The target was a peptidase inhibitor family I36 protein from Actinoplanes campanulatus, or possibly one domain of it.

Target sequence: MAAVVGVSSPAFAIHQPDPFSCSWNRTFGSGDFLWLKILQTNPSAPWTPLCFVDAGSAWDLNVRSVVGLHTGNNAGIIGSDTVLWAFPKWHDDFTNYGTVRHLTIYS

Starting minibinder, 93 residues: MKIILEHNGKKIEEADVLKPPSARLEVGDREVEVEEEVLEDTDDVLILRYTDSNGRVVIVKIYKDEDDVSEEMLRDIARMLKFRVKRYLGKLQ

Computed backbone of the complex, before any changes:
């Protein structure tokens, strides 16, 4: 009898690539990353990306000052204090989402 | 998929979650705990009642007709609407 190692599936969660990879993807774009556009006070760089990749759900986000969304090759649901929307792949906008609380990317 | 949130007999939010966002109900940063009751769950509609410990009530209506929405997506939308209800009621305090 082979030993059965108990396997608990980890909770599904999307994750945030490091800031360098995120900035590189925005500039040279592979399409795999979704990013929230975070408002900055610098008029020469009015926003910066906060990236997410891989399928899963982030239910306890507190990402403030979100002024846009780039979905790339990702469809899912975004939830903020003002928005609940099932976004399609390859969407890009400058919508004021405010504080984003939830993000799901589907496989 | 249309959603409607009602409080004290009045619509506090009405939106189609499959359309790009427009101005919608703003919620706060505090949550209150709520009890959930399913009032109706048919092929066409899901209606939920949320009641907090003070007896305040929000009704959530989700209209399923004409949308190609998976059961997984419906559950996620309902969970997000519960979150919005908790924070709407929390803002009212």
């Amino acid at each position: 009898m082979a030993a059965v190692v108990g396997v608990s599936s980890p909770a599904f969660a999307i994750h945030q690539p490091d800031p360098f990879s995120c900035s590189w993807n925005r500039t040279f774009g592979s399409g795999d990353f979704l990013w929230l556009k975070i408002l900055q006070t610098n008029p020469s760089a009015p926003w910066t990306p906060l990236c997410f990749v891989d399928a899963g759900s982030a239910w306890d986000l507190n990402v403030r000052s979100v002024v846009g969304l780039h979905t790339g090759n990702n469809a899912g649901i975004i939830g903020s204090d003002t928005v609940l929307w099932a976004f399609p792949k390859w969407h890009d906008d400058f919508t004021n989402y405010g504080t984003v609380r939830h993000l799901t990317i589907y496989s | 998929m249309k959603i409607i949130l009602e409080h004290n007999g009045k619509k506090i939010e009405e939106a189609d979650v499959l359309k790009p966002p427009s101005a919608r109900l703003e919620v706060g940063d505090r949550e209150v705990e709520v009890e959930e009751e399913v009032l109706e769950d048919t092929d066409d509609v899901l209606i939920l009642r949320y009641t907090d410990s003070n007896g305040r009530v929000v009704i959530v209506k989700i209209y399923k007709d004409e949308d190609d929405v998976s059961e997984e997506m419906l559950r996620d939308i309902a969970r997000m609407l519960k979150f919005r209800v908790k924070r709407y009621l929390g803002k009212l305090q």

The site spanned target strands bearing Ile77, Leu84, Trp85 and His102, and loops bearing Trp59 and Tyr106. The binder met it with its first helix and a long loop. All structures and effects described here were model predictions, and none was tested experimentally. Each mutant was made from, and compared with, the best design so far, called the baseline.

## Ile77 to Tyr

Binder Ile77, a helix residue that grazed target Ile77 and Leu84, became Tyr. Predicted target engagement was greatly reduced relative to the baseline. No reliable binding pose emerged, perhaps because the bulky ring did not fit beneath the helix.

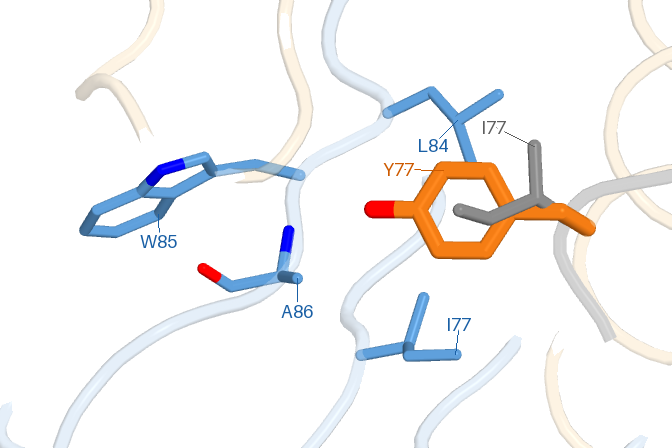
Binder Ile77 to Tyr (old side chain gray, new orange), with target Ile77, Leu84, Trp85 and Ala86 in blue. Throughout, dashed lines are the polar contacts of just the one model drawn; the text follows the consensus of the predictions, so the two can differ.

## Leu81 to Ile

Binder Leu81, resting against target Leu84 from the helix, became Ile. The predicted effect on binding was neutral, and the baseline was kept. Ile preserved that contact, while binder Asp76 gained one with target Trp59. Either aliphatic shape apparently served.

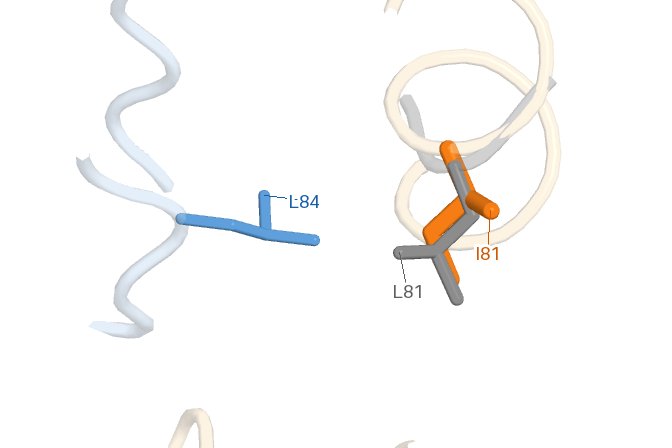
Leu81 to Ile, with target Leu84.

## Leu25 to Ala, Asp76 to Glu

Binder Leu25, in the loop, brushed target Asp81 and Thr82, and Asp76, in the helix, hydrogen-bonded to target Tyr106. Modeling suggested that changing them to Ala and Glu greatly loosened binding versus the baseline. Without a dependable pose, neither mutation could be singled out.

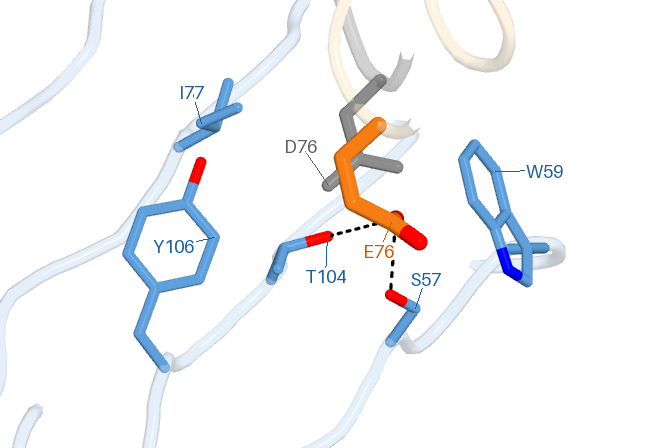
Asp76 to Glu, with target Ser57, Trp59 and Tyr106.

## Val17 to Thr

In the binder loop, Val17 became Thr. Valine had touched target Leu84 and shared a backbone hydrogen bond with target Ala86. Predicted engagement improved, and this mutant became the baseline.

Thr17 hydrogen-bonded to the target's Ala86 backbone and lay against Ala86 and Pro88. The pose shifted: binder Glu13 and Ala15 reached target Leu84, and binder Met1 reached target Tyr106 as Glu72 and Asp76 left it. Threonine resembles valine with a hydroxyl replacing one methyl, which probably suited the exposed polar backbone.

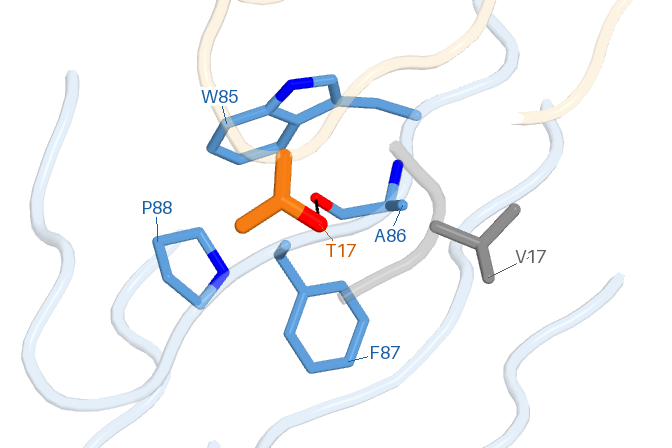
Val17 to Thr, with the old binder laid onto the new pose near target Trp85, Ala86 and Pro88.

## Thr17 to Ile

Binder Thr17, the loop's partner for target Ala86 and Pro88, next became Ile. The effect on computed binding, judged against the baseline, was a large reduction. The pose shifted and the valine-like contacts returned, with Ile17 against target Leu84. Since all three side chains are beta-branched, the hydroxyl seemed to be what mattered.

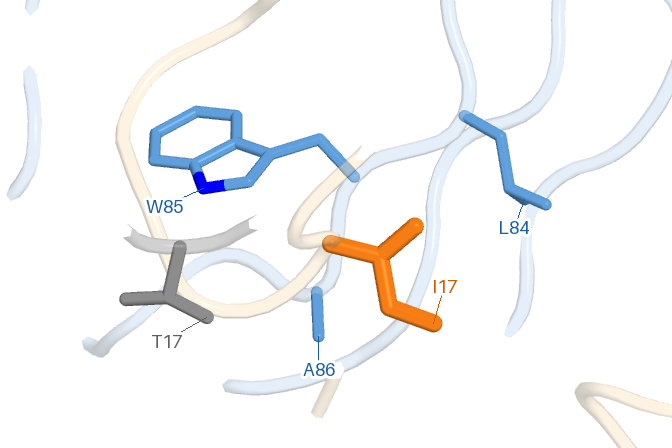
Thr17 to Ile, with the old binder laid onto the new pose near target Leu84, Trp85 and Ala86.

## Glu13 to Asp, Arg79 to Lys

Binder Glu13, on the second strand against target Leu84, became Asp, and helix residue Arg79, against target Trp59, became Lys. The model suggested much looser binding than the baseline and gave no trustworthy pose. Both charges were conserved, so reach or shape may have mattered at one or both positions.

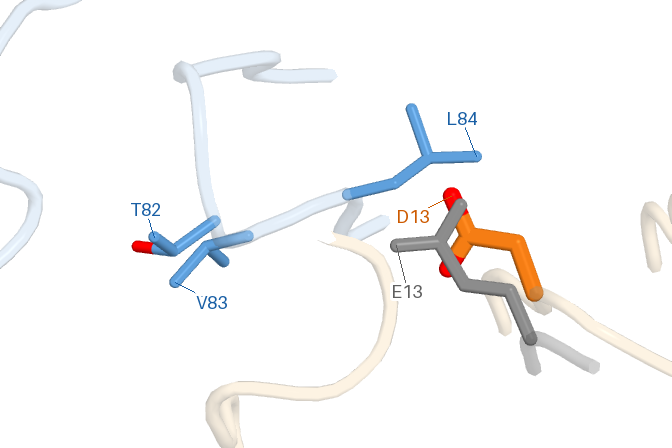
Glu13 to Asp, with target Thr82, Val83 and Leu84.

## Glu13 to Asn, Ile77 to Glu

Binder Glu13, beside target Leu84, became Asn, while binder Ile77, now against target Ile77 and Tyr106, became Glu. Predicted engagement fell far below the baseline, and the binder's placement was uncertain. Burying a carboxylate among nonpolar groups was a plausible cost, though Asn13 could also have contributed.

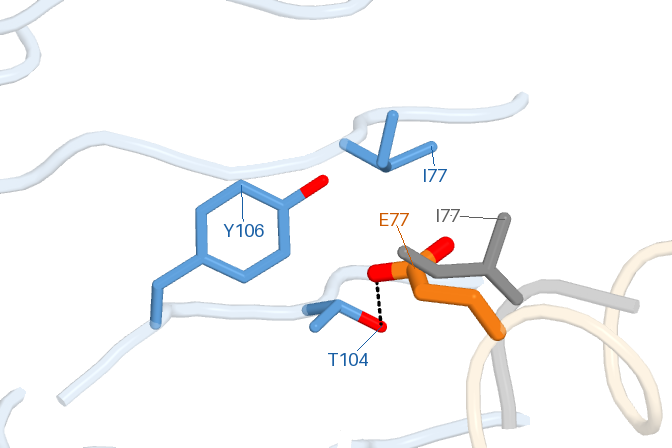
Binder Ile77 to Glu, with target Ile77, Thr104 and Tyr106.

## Ser22 to Met, Phe83 to His

Binder loop residue Ser22, which skimmed target Thr82 and Val83, became Met, and helix residue Phe83, against target Trp59, became His. The expected effect was a large reduction in binding from the baseline. No convincing complex formed. Crowding at the loop or a more polar ring beside the tryptophan might have been responsible.

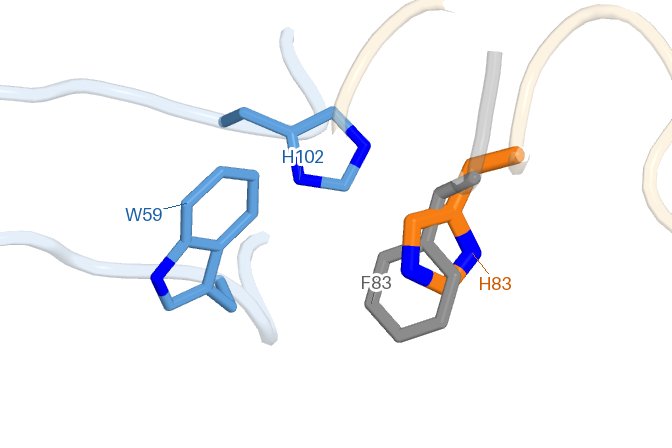
Phe83 to His, with target Trp59 and His102.

## Met1 to Arg, Asp76 to Phe

The binder's terminal Met1 touched target Tyr106, while its helical Asp76 hydrogen-bonded to target Ser57 and contacted Trp59. Modeling suggested that replacing them with Arg and Phe sharply loosened binding versus the baseline. The pose was unresolved, leaving added charge and added bulk as possible causes.

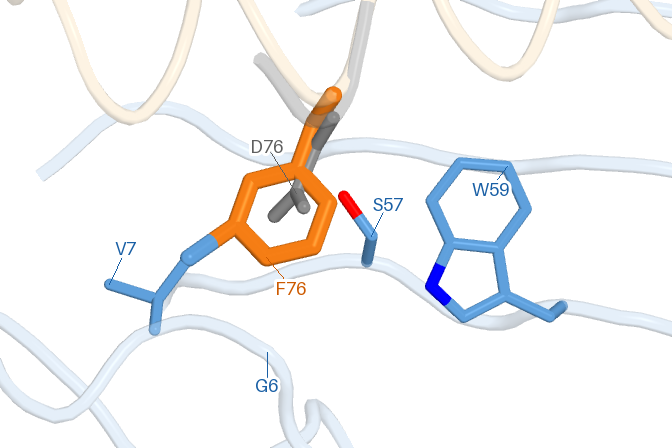
Asp76 to Phe, with target Ser57 and Trp59.

## Arg87 to Glu

Binder Arg87, on the helix near the like-charged target Arg101, became Glu. Computed engagement was greatly reduced relative to the baseline, with no reliable pose. Charge reversal might have been expected to relieve repulsion, so the contacts did not explain this result.

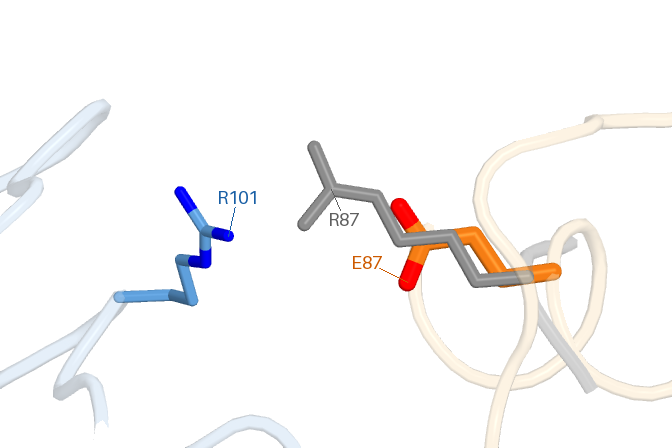
Arg87 to Glu, with target Arg101.

## Arg79 to Met

Binder Arg79, on the helix against target Trp59, became Met. Judged against the baseline, the predicted effect was a large loss of binding, and the binder could not be placed confidently. Arginine's flat, charged guanidinium can stack on tryptophan, which may explain why neither Met nor the earlier Lys double mutant fared well.

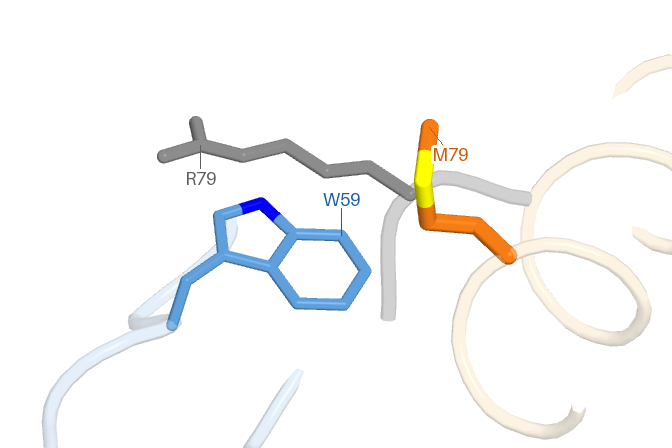
Arg79 to Met, with target Trp59.

## Asp76 to Ser, Met80 to Phe

On the binder helix, Asp76 became Ser and Met80 became Phe. The aspartate had engaged target Ser57 and Trp59, and the methionine target Trp59, Ile77 and His102. The modeled complex suggested tighter binding, and both mutations joined Thr17 in the baseline.

Ser76 made only glancing contacts, while Phe80 settled against target Gly79, Leu84, Arg101 and His102. Binder Ile3 also reached target Leu84, and binder Asp68 formed a backbone hydrogen bond with target Ser107. The ring plausibly filled the space over Gly79, which has no side chain, but the credit belonged to the pair.

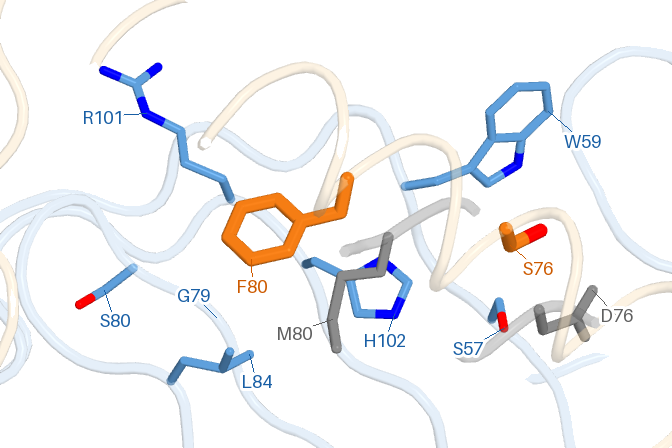
Met80 to Phe and Asp76 to Ser, with target Ser57, Trp59, Gly79, Leu84 and His102.

## Met1 to Ala, Phe80 to His

Binder Met1, now touching target Ile77, became Ala, and Phe80, on the target patch around Gly79, became His. Predicted engagement dropped far below the baseline, with no credible pose. Histidine may have been too polar for that patch, although shortening Met1 could also have removed useful packing.

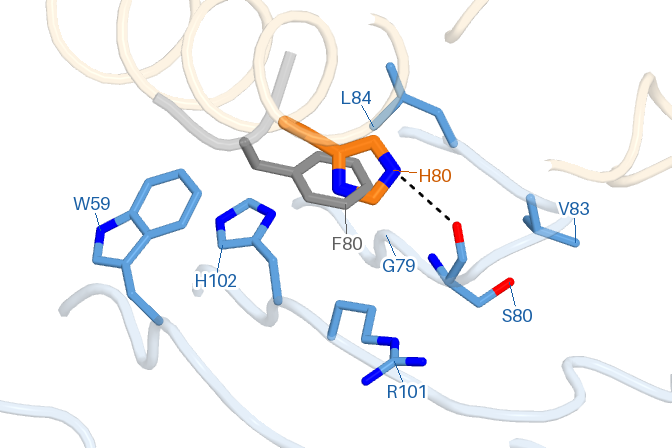
Phe80 to His, with target Gly79, Leu84, Arg101 and His102.

## Ile3 to Tyr

Binder Ile3, on the first strand against target Leu84, became Tyr. The effect on modeled binding was a large reduction from the baseline. No dependable pose remained, possibly because tyrosine crowded the binder side chains gathered around that leucine.

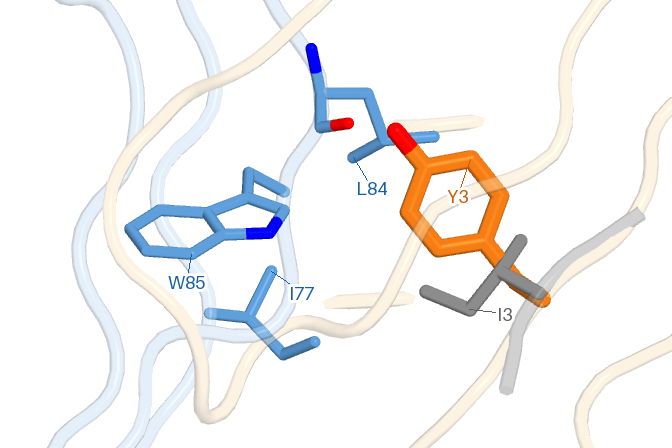
Ile3 to Tyr, laid onto the earlier design's pose, with target Ile77, Leu84 and Trp85.

## Pro21 to Gly

Binder loop residue Pro21, lying against target Trp85 and Thr95, became Gly. The modeled complex suggested much looser binding than the baseline. Glycine only grazed Trp85, and although binder Pro20 gained contact there, binder Asp16 and Thr17 lost their hydrogen bonds to the target. Proline probably supplied both a packing surface and loop rigidity.

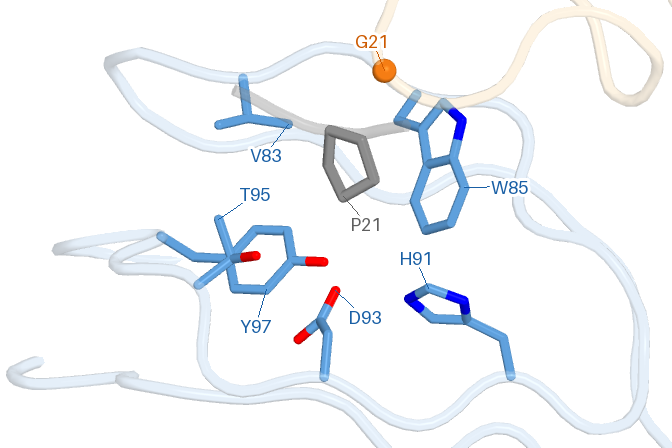
Pro21 to Gly, with target Trp85, Thr95 and Tyr97.

## Glu72 to Leu, Phe80 to Leu

Two binder helix residues became Leu: Glu72, which lacked a steady target partner, and Phe80, which touched target Gly79, Leu84, Arg101 and His102. Predicted engagement was greatly reduced relative to the baseline. Leu72 brushed target Ala11 and Phe12, while Leu80 kept the ring's partners except Arg101. Leucine may have covered the patch less fully, but its effect was not isolated.

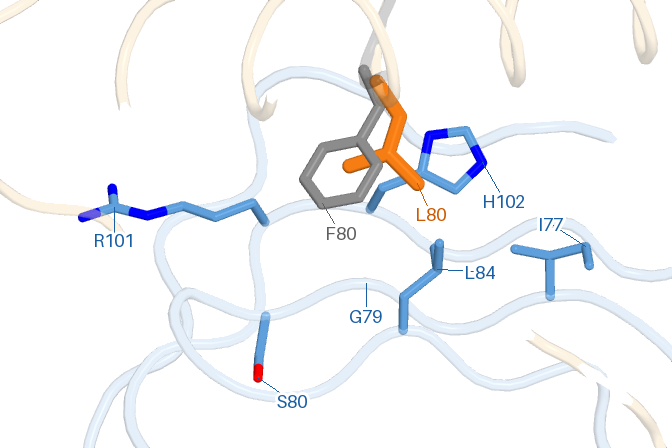
Phe80 to Leu, with target Gly79, Leu84, Arg101 and His102.

## Ser76 to Asp, Arg84 to Tyr

On the binder helix, Ser76, lightly touching target Ser57, Trp59 and His102, reverted to Asp, and Arg84, hydrogen-bonded to the target's Ser80 backbone, became Tyr. The predicted effect on binding was a large reduction from the baseline. Asp76 contacted target Ser57, while Tyr84 merely skimmed target Ser80 and Leu84. The lost hydrogen bond was a plausible cause, though the reversion may have contributed.

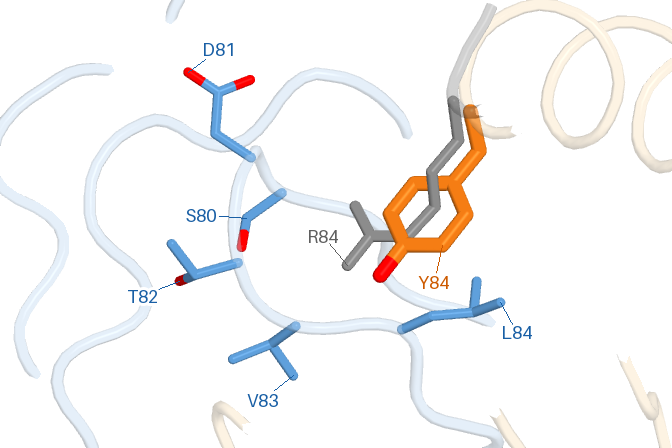
Binder Arg84 to Tyr, with target Ser80, Asp81 and Leu84.

## The final design and its interface

The best design carried Val17 to Thr, Asp76 to Ser and Met80 to Phe. It had a confidently modeled interface and was predicted to bind far better than the start.

Final sequence: MKIILEHNGKKIEEADTLKPPSARLEVGDREVEVEEEVLEDTDDVLILRYTDSNGRVVIVKIYKDEDDVSEEMLRSIARFLKFRVKRYLGKLQ

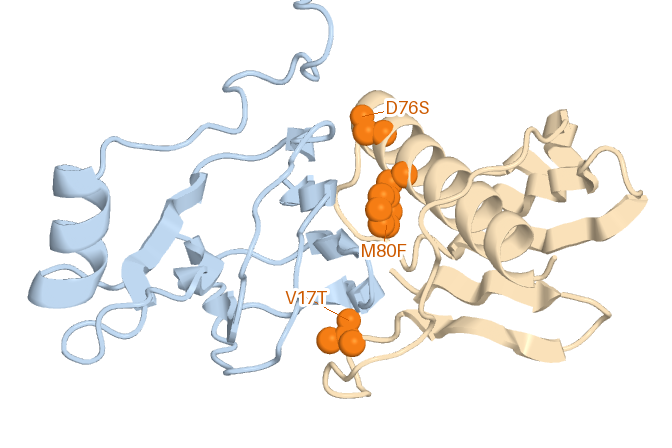
The final complex, with the target pale blue, the binder pale orange and side chains differing from the start as orange spheres.

In the binder loop, the predictions favored a small hydroxyl-bearing residue at 17 for the target's Ala86 backbone, and proline at 21 against target Trp85. Around target Leu84, they favored aliphatic binder side chains: Ile at 3 and Leu or Ile at 81. On the helix, they favored Phe80 over target Gly79 paired with a small Ser76, Arg79 against target Trp59 and, less certainly, Arg84 for the target's Ser80 backbone.

They disfavored tyrosine at binder positions 3 and 77, isoleucine at 17, glycine at 21, methionine at 79 and charge reversal at 87. His or Leu at 80 and larger residues at 76 also fared poorly, though each was tried only alongside a second mutation.